The surface covered by this antibody Fv was a patch of helices and adjoining loops on the Peptidase M15C domain-containing protein from Campylobacter. It presented tyrosines, small polar side chains and charges of both signs. All structures and binding outcomes described here were computed from modelled interfaces, and none was measured.

Target sequence: MTLGQNQEKFTQDLVQILNYLIDNGYTIRLGEVERTQAQQYLYIKEGKSKTYNSMHLKRCAADLHIFKGGEWLQSKTQLQSIGDYWESLDKNNKWGGNFKNFIDTPHFERQC

Starting heavy chain (HC) and light chain (LC): VH: QITLKESGPTLVKPTQTLTLTCTVSGFSLTSNYVHWIRQPPGKALEWLGVIFLNGKARYNAAFMSRLTITKDNSKNQVVLTMNNMDPVDTATYYCARQAINRMVIDYWGQGTLVTVSS VL: DIQMTQSPSSLSASVGDRVTITCKASQDIFDFLAWYQQKPGKAPKLLIYDATKLQTGVPDRFSGSGYGTDFTFTISSLQPEDIATYFCQQYFHRPFTFGQGTKLEIK

The two are predicted to dock like this:
């Protein structure tokens, strides 16, 4: 698939997870979607990222800040079923809570 | 209508491998998750694991080392494999459905009793 | 893991009685709680989901309430066909965990 096709598929999957979350009584605030290369280098220096190949650089990732009953859910265990839903939509979908080297629970991406 | 049916051996010897097949009807494995749950006699139900649309599975950590869940979408089958069976694994085994857009399990199979003894 | 404590373990009541069963979670599960009915030799049947919502096709004498850690299941007027074991299940965290069940009998 082309980069543009991957970006479009990511967007389709993003719509699906947002609907899933709303249907199950969550509320969401969108975080970062596109990230610049300069911001990526800054994030690496600050220990906020461990890769030079972030899917945010390709517009194939979004951060979701997920709330239930007014509580901001940040832990892997609270969000695991949501991360599993994301990964079930496509083999290329990865949730940052399942990252081995740097857990990033707000992060949802399509690897491309 | 929506049905799930568990099939496989009802008697297994200790150390043997259990293989159970869940055959589903009335829904597609491409848009629904299937869970495996068991109930030991006189005890609470225990969740074993789930298989997702893409064929990945998640397992209860207590069984993770012995447990494999796979599926064949075209055959409408989900397969549970559990290694190194022990008498404490005697239970009724159920498969159950979760629709992709819901978090709740809504339909269960009738269950199959598996006895593990010498 | 989230522990689900259900009470009572058994209950005997007359036709027409109001029956109440409780379930307590060891940590906040918000409204991610289901109630199931299981008759001897039969598959569990979903009655209530998201703590309070009635599953399609379930009689409205069944209801659920609660949020967070404390949940209640009610049968407003017990019928003869309601003889069963009832159990709660949380689905906020994996592994999913179940109450021990309440065996309901008719006097």
């Amino acid at each position: 698939m082309t980069l543009g096709q991957n970006q479009e598929k990511f967007t389709q999957d993003l719509v699906q997870i947002l609907n899933y979350l709303i249907d199950n009584g969550y509320t969401i605030r969108l975080g970062e979607v596109e990230r610049t290369q300069a911001q990526q280098y800054l994030y690496i220096k600050e220990g906020k990222s461990k890769t030079y190949n972030s899917m945010h650089l390709k517009r194939c990732a979004a951060d979701l800040h997920i709330f239930k009953g007014g509580e901001w859910l940040q832990s892997k265990t609270q969000l695991q079923s949501i991360g599993d839903y994301w990964e079930s939509l496509d083999k290329n979908n990865k949730w940052g809570g399942n990252f081995k080297n740097f857990i990033d629970t707000p992060h949802f991406e399509r690897q491309c | 209508q929506i049905t799930l049916k568990e099939s496989g051996p009802t008697l297994v010897k200790p150390t043997q491998t259990l293989t159970l097949t869940c055959t589903v009807s009335g829904f597609s494995l491409t848009s629904n998750y299937v869970h495996w749950i068991r109930q030991p006699p006189g005890k609470a139900l225990e969740w074993l694991g789930v298989i997702f649309l893409n064929g990945k599975a998640r397992y209860n950590a207590a069984f993770m080392s012995r447990l494999t869940i796979t599926k064949d979408n075209s055959k409408n089958q989900v397969v549970l494999t559990m290694n190194n069976m022990d008498p404490v694994d005697t239970a009724t085994y159920y498969c159950a459905r979760q629709a992709i857009n819901r978090m709740v399990i809504d339909y269960w199979g009738q269950g199959t009793l598996v006895t593990v003894s010498s | 893991d989230i522990q689900m404590t259900q009470s009572p373990s058994s209950l005997s009541a007359s036709v027409g009685d109001r029956v109440t069963i409780t379930c307590k979670a060891s940590q906040d599960i918000f409204d991610f709680l289901a109630w199931y009915q299981q008759k001897p030799g039969k598959a569990p049947k979903l009655l209530i989901y998201d703590a309070t919502k009635l599953q399609t096709g379930v009689p409205d004498r069944f209801s659920g309430s609660g949020y967070g850690t404390d949940f209640t299941f009610t049968i407003s007027s017990l019928q003869p066909e309601d003889i069963a074991t009832y159990f709660c299940q949380q689905y906020f965290h994996r592994p999913f965990t179940f109450g021990q069940g309440t065996k309901l009998e008719i006097k």

Residues were numbered sequentially along each chain. At the start, HC Arg58 and LC Arg94 both formed salt bridges with target Asp84, on a helix. HC Met103 lay against target Tyr20, Asn24 and Tyr26, while CDR-L1 met the loop bearing target Lys68. Each design was compared with the parent sequence, meaning the best one up to that point.

Following HC L53S, in CDR-H2, the complex was predicted to be more stable, and the mutation was carried forward. Leucine and serine both merely grazed target Ser88, and LC Arg94 lost its packing against target Ser81, so the contacts did not explain the gain. A small polar residue may have suited a position that offered leucine little burial.

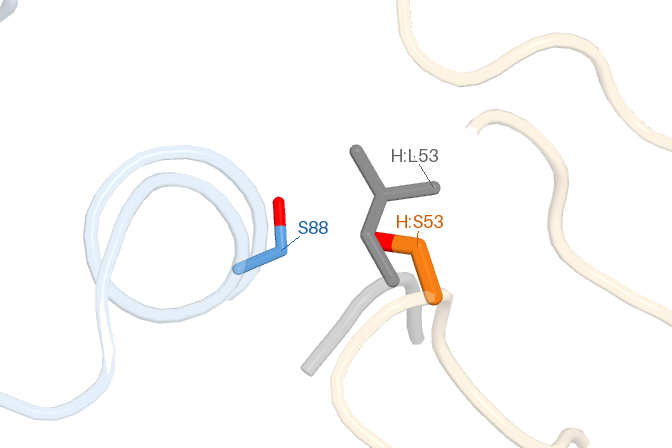
HC L53S beside target Ser88, with the old side chain in gray, the new one in orange and the target in blue. The close-ups each come from a single predicted structure, whose polar contacts are dashed; the discussion ignores those that don't recur across predictions.

LC H93E, in CDR-L3, was expected to give a tighter binder and also joined the parent sequence. Histidine had rested on target Thr77 in the parent, whereas glutamate reached both Thr77 and Gln78. Elsewhere, HC Arg58 gained a hydrogen bond to target Asn98 and LC Arg94 returned to target Ser81, so part of the benefit may have been indirect.

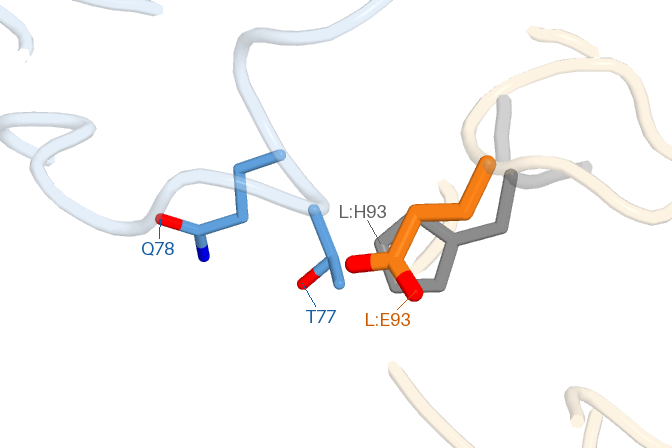
LC H93E with target Thr77 and Gln78.

When modelled, LC R94T looked like a large downgrade. Arginine had lain against target Ser81 and paired with Asp84, but threonine held no lasting contact, and the bond from HC Arg58 to target Asn98 also disappeared. A short, neutral side chain probably could neither reach the carboxylate nor offset its charge.

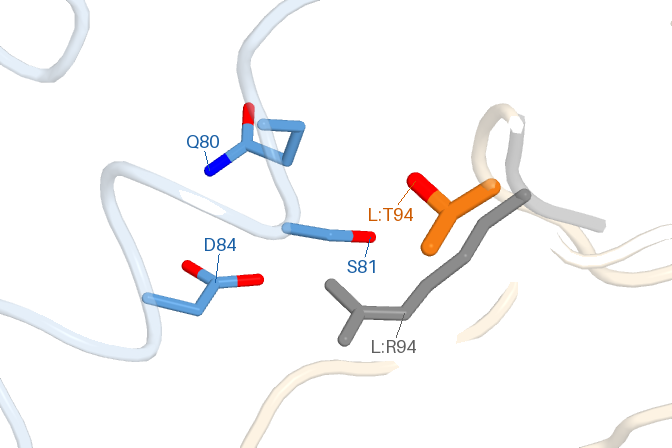
LC R94T with target Gln80, Ser81 and Asp84.

With HC M103F, in CDR-H3, the computed complex was less stable. Phenylalanine kept methionine's contacts with target Asn24 and Tyr26 and added Tyr20. However, HC Tyr33 lost its packing on target Ser88, and HC Arg58 its bond to target Asn98. The rigid ring may have been accommodated at the expense of the fit elsewhere.

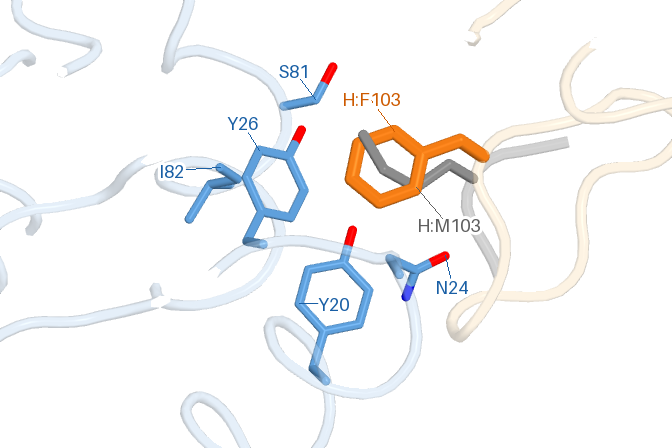
HC M103F among target Tyr20, Asn24, Tyr26, Ser81 and Ile82.

HC Y33Q, in CDR-H1, made a looser predicted binder than the parent sequence. Tyrosine had both leaned on target Ser88 and hydrogen-bonded to it. Glutamine, although capable of hydrogen bonding, found no stable partner, and a new contact between HC Met103 and target Tyr20 apparently did not compensate.

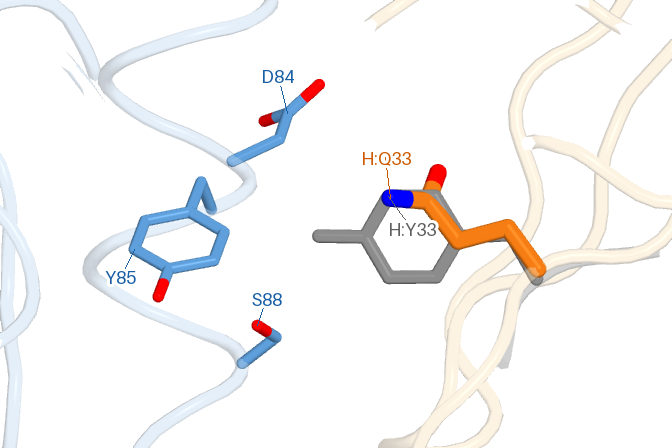
HC Y33Q with target Asp84, Tyr85 and Ser88.

In the calculations, LC D31S, in CDR-L1, appeared to be a severe setback. Aspartate had formed a salt bridge with target Lys68. The serine design could not be placed reliably on the target, so loss of that charge pair was a plausible cause but only an inference.

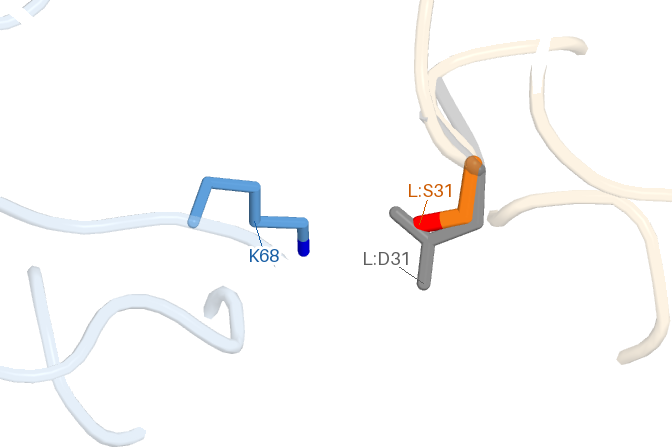
LC D31S laid onto the parent's pose, near target Lys68.

After HC M103W, the complex was predicted to be far less stable. Methionine had fitted against target Asn24 and Tyr26, whereas tryptophan yielded no dependable binding geometry. Together with the phenylalanine result, this suggested a site that grew less accommodating as a flexible chain gave way to larger rings.

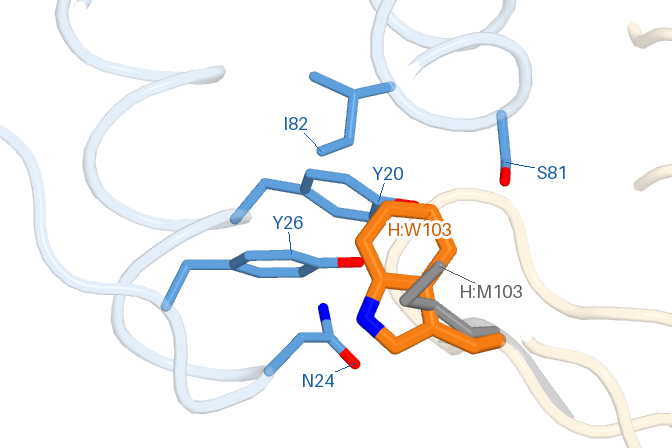
HC M103W superposed on the parent's pose, with target Tyr20, Asn24, Tyr26, Ser81 and Ile82.

LC F30N was expected to loosen binding greatly. This CDR-L1 phenylalanine had spread across target Lys68, Glu71 and Leu73, and with asparagine the antibody's position became uncertain. A small amide was presumably a poor partner for the leucine and the hydrocarbon stems of the two charged residues.

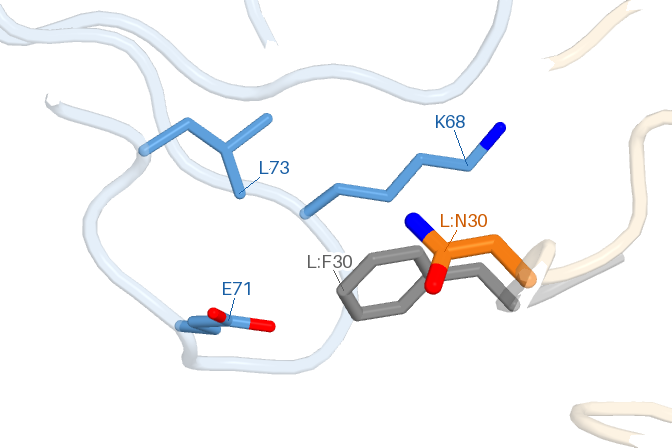
LC F30N with target Lys68, Glu71 and Leu73.

Checked by computation, LC E93L looked like an even trade, and glutamate stayed. Leucine covered the same target residues, Thr77 and Gln78, although LC Phe30 slipped off target Leu73. The earlier gain at this position therefore seemed to owe more to fit than to negative charge.

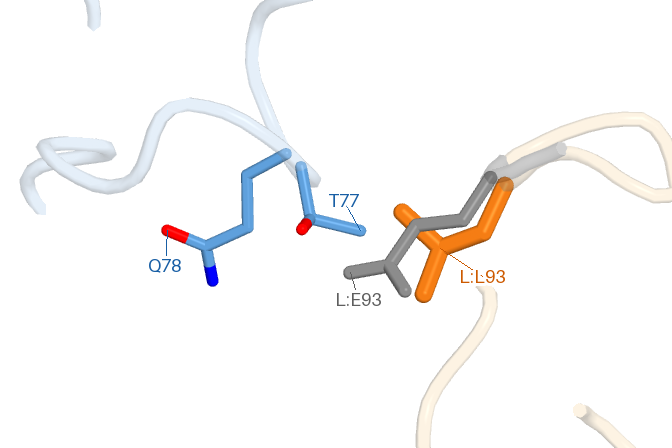
LC E93L against target Thr77 and Gln78.

Following HC R102K, in CDR-H3, the modelled complex was about equally stable, and the parent sequence was kept. Arginine had made no persistent contact, and lysine only brushed target Tyr20 and Asn24. The bond from HC Arg58 to target Asn98 was lost without evident cost, which argued against it as the sole cause of other outcomes.

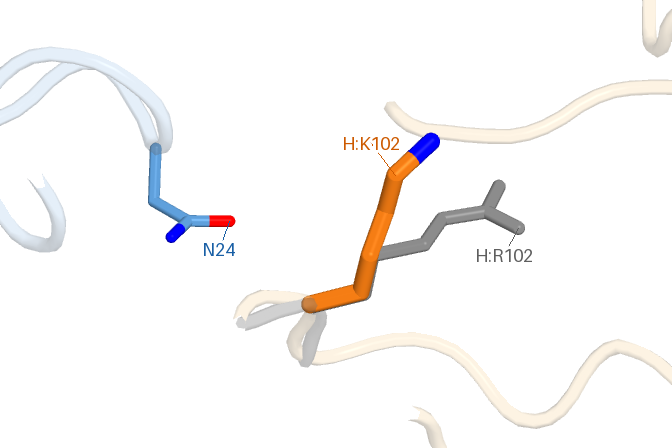
HC R102K near target Asn24.

HC Y33F left predicted binding neither tighter nor looser and was not adopted. Removing the hydroxyl ended the hydrogen bond to target Ser88, but the ring still lay against that residue. Set beside the glutamine design, this implied that the ring mattered more than the hydroxyl in this parent.

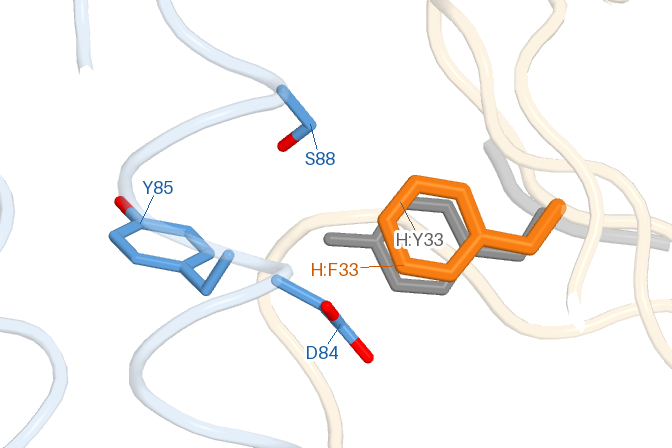
HC Y33F with target Asp84, Tyr85 and Ser88.

On modelling, LC D31G emerged as a major downgrade. Glycine offered nothing to pair with target Lys68, and no well-defined complex resulted. Added backbone flexibility could have contributed, but the similar result with serine pointed to the missing carboxylate as the shared cause.

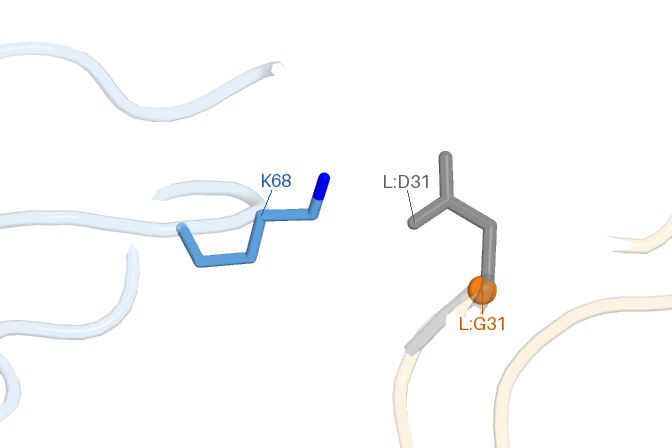
LC D31G laid onto the parent's pose, beside target Lys68.

With LC F30G, the computed stability of the complex fell steeply. The ring that had covered target Lys68, Glu71 and Leu73 was gone, and the bound arrangement could not be trusted. As with asparagine, the likely deficit was a broad surface to lay against this loop.

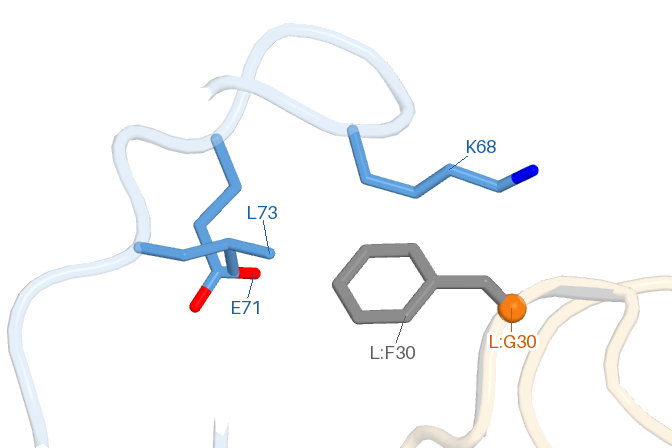
LC F30G superposed on the parent's pose, with target Lys68, Glu71 and Leu73.

LC F32V, in CDR-L1, was expected to bind about as tightly as the parent sequence, which was retained. Phenylalanine had pressed against target Tyr26 and Lys68, whereas valine scarcely reached them, and HC Met103 picked up target Tyr20. Either the ring contributed little or the new contact offset its loss.

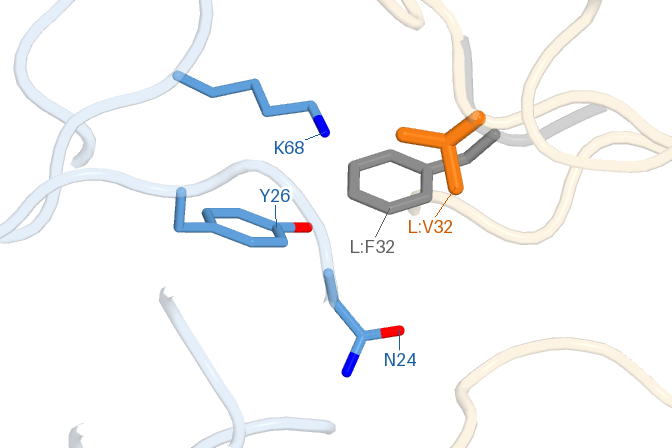
LC F32V with target Asn24, Tyr26 and Lys68.

In the prediction, LC F32W looked like a far poorer binder. Tryptophan touched target Tyr26 and Lys68 just as phenylalanine had, and only the bond from HC Arg58 to target Asn98 was lost. These contacts did not account for so large a penalty, but the tolerance of valine suggested that the site limited side-chain size.

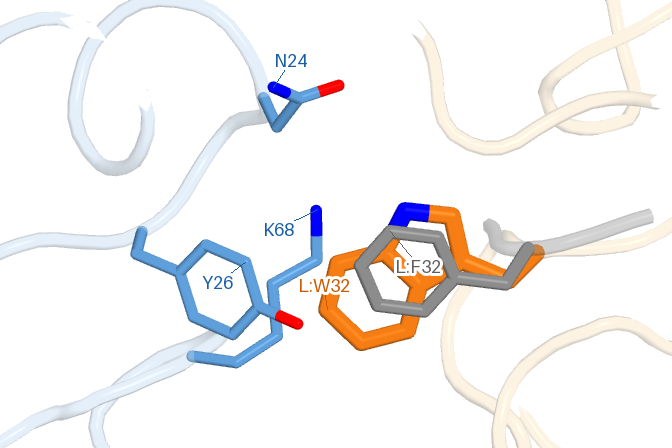
LC F32W with target Asn24, Tyr26 and Lys68.

Following HC F52L, in CDR-H2, the complex was predicted to be more stable, and this design became the parent sequence. Leucine rested on target Asp84 as phenylalanine had. Meanwhile, HC Tyr33 lost both its interactions with target Ser88, HC Asn54 lost its hydrogen bond to the backbone of target Glu87, and HC Lys56 approached the like-charged target Lys94. These changes left the improvement unexplained, though the smaller side chain may have let the heavy chain settle differently.

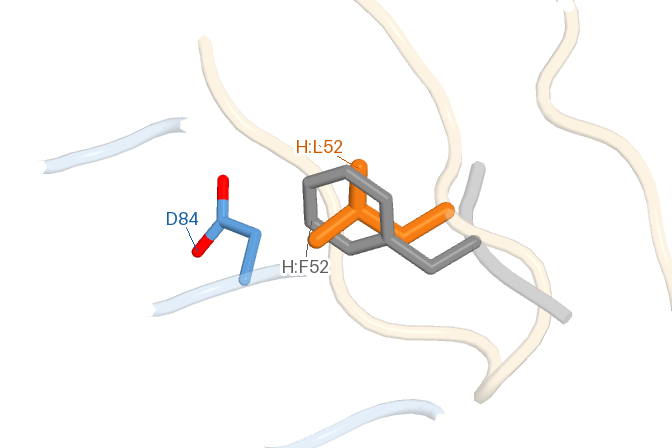
HC F52L against target Asp84.

HC I100L, in CDR-H3, made little difference to expected affinity, and isoleucine remained. It had only skimmed target Tyr20, Tyr85 and Ser88, while leucine sat more firmly on Tyr85. The two isomers apparently supplied similarly useful hydrophobic bulk.

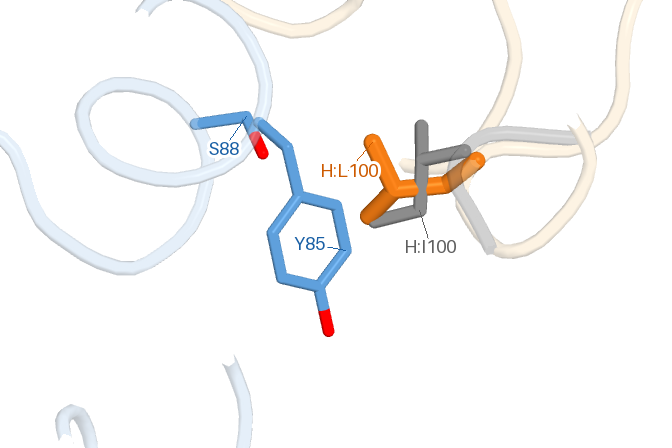
HC I100L with target Tyr85 and Ser88.

When modelled, LC F30Y came out about level with the parent sequence and was not carried forward. Tyrosine kept the contact with target Lys68, exchanged Leu73 for Gly69, and hydrogen-bonded to Glu71 instead of packing against it. Either ring thus seemed adequate where asparagine and glycine had not been, and the extra hydrogen bond brought no net gain.

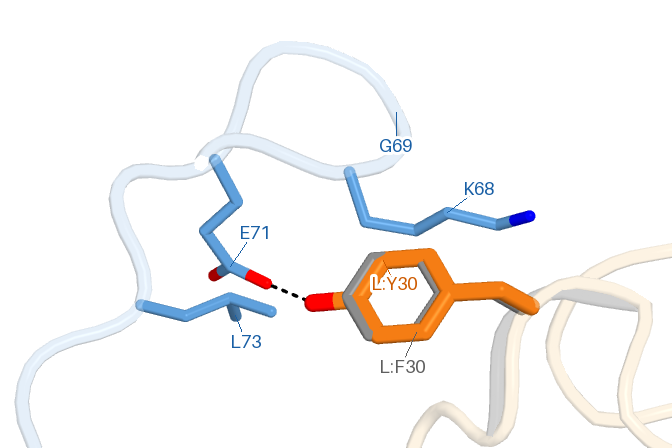
LC F30Y with target Lys68, Gly69, Glu71 and Leu73.

The best design overall combined HC F52L/L53S with LC H93E. It was predicted to bind far better than the starting antibody, and its interface was modelled with confidence.

Final sequence: VH: QITLKESGPTLVKPTQTLTLTCTVSGFSLTSNYVHWIRQPPGKALEWLGVILSNGKARYNAAFMSRLTITKDNSKNQVVLTMNNMDPVDTATYYCARQAINRMVIDYWGQGTLVTVSS VL: DIQMTQSPSSLSASVGDRVTITCKASQDIFDFLAWYQQKPGKAPKLLIYDATKLQTGVPDRFSGSGYGTDFTFTISSLQPEDIATYFCQQYFERPFTFGQGTKLEIK

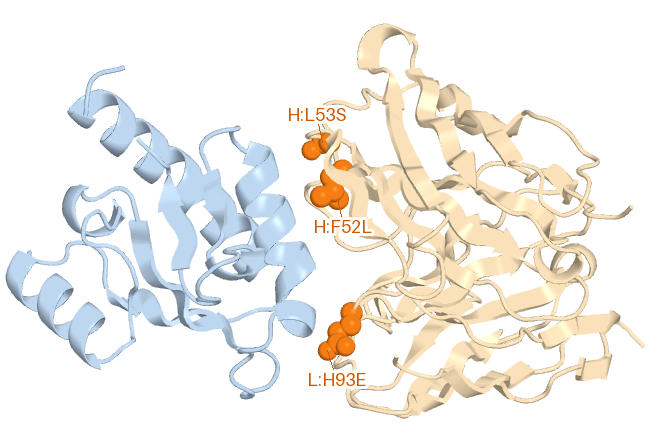
The whole final complex, with the target in pale blue, the antibody in pale orange and the side chains of HC F52L/L53S and LC H93E as orange spheres.

The predictions favored a binder that held the target in two main places. At the loop around target Lys68, they called for a carboxylate at LC position 31 and phenylalanine or tyrosine at LC position 30. At target Asp84, they favored the long, positive LC Arg94, accompanied by a second salt bridge from HC Arg58, which was never varied. Against target Tyr20, Asn24 and Tyr26, flexible methionine was preferred at HC position 103.

Around these anchors, the models preferred leucine at HC position 52, serine at HC position 53, and glutamate or leucine at LC position 93. A ring served better than glutamine at HC position 33, although this was tested only before HC F52L removed that residue's contacts. The changes to avoid were neutral replacements for LC Asp31 or Arg94, small residues at LC position 30, aromatic rings at HC position 103 and tryptophan at LC position 32. An added contact or hydrogen bond was not in itself a reliable sign of better predicted binding.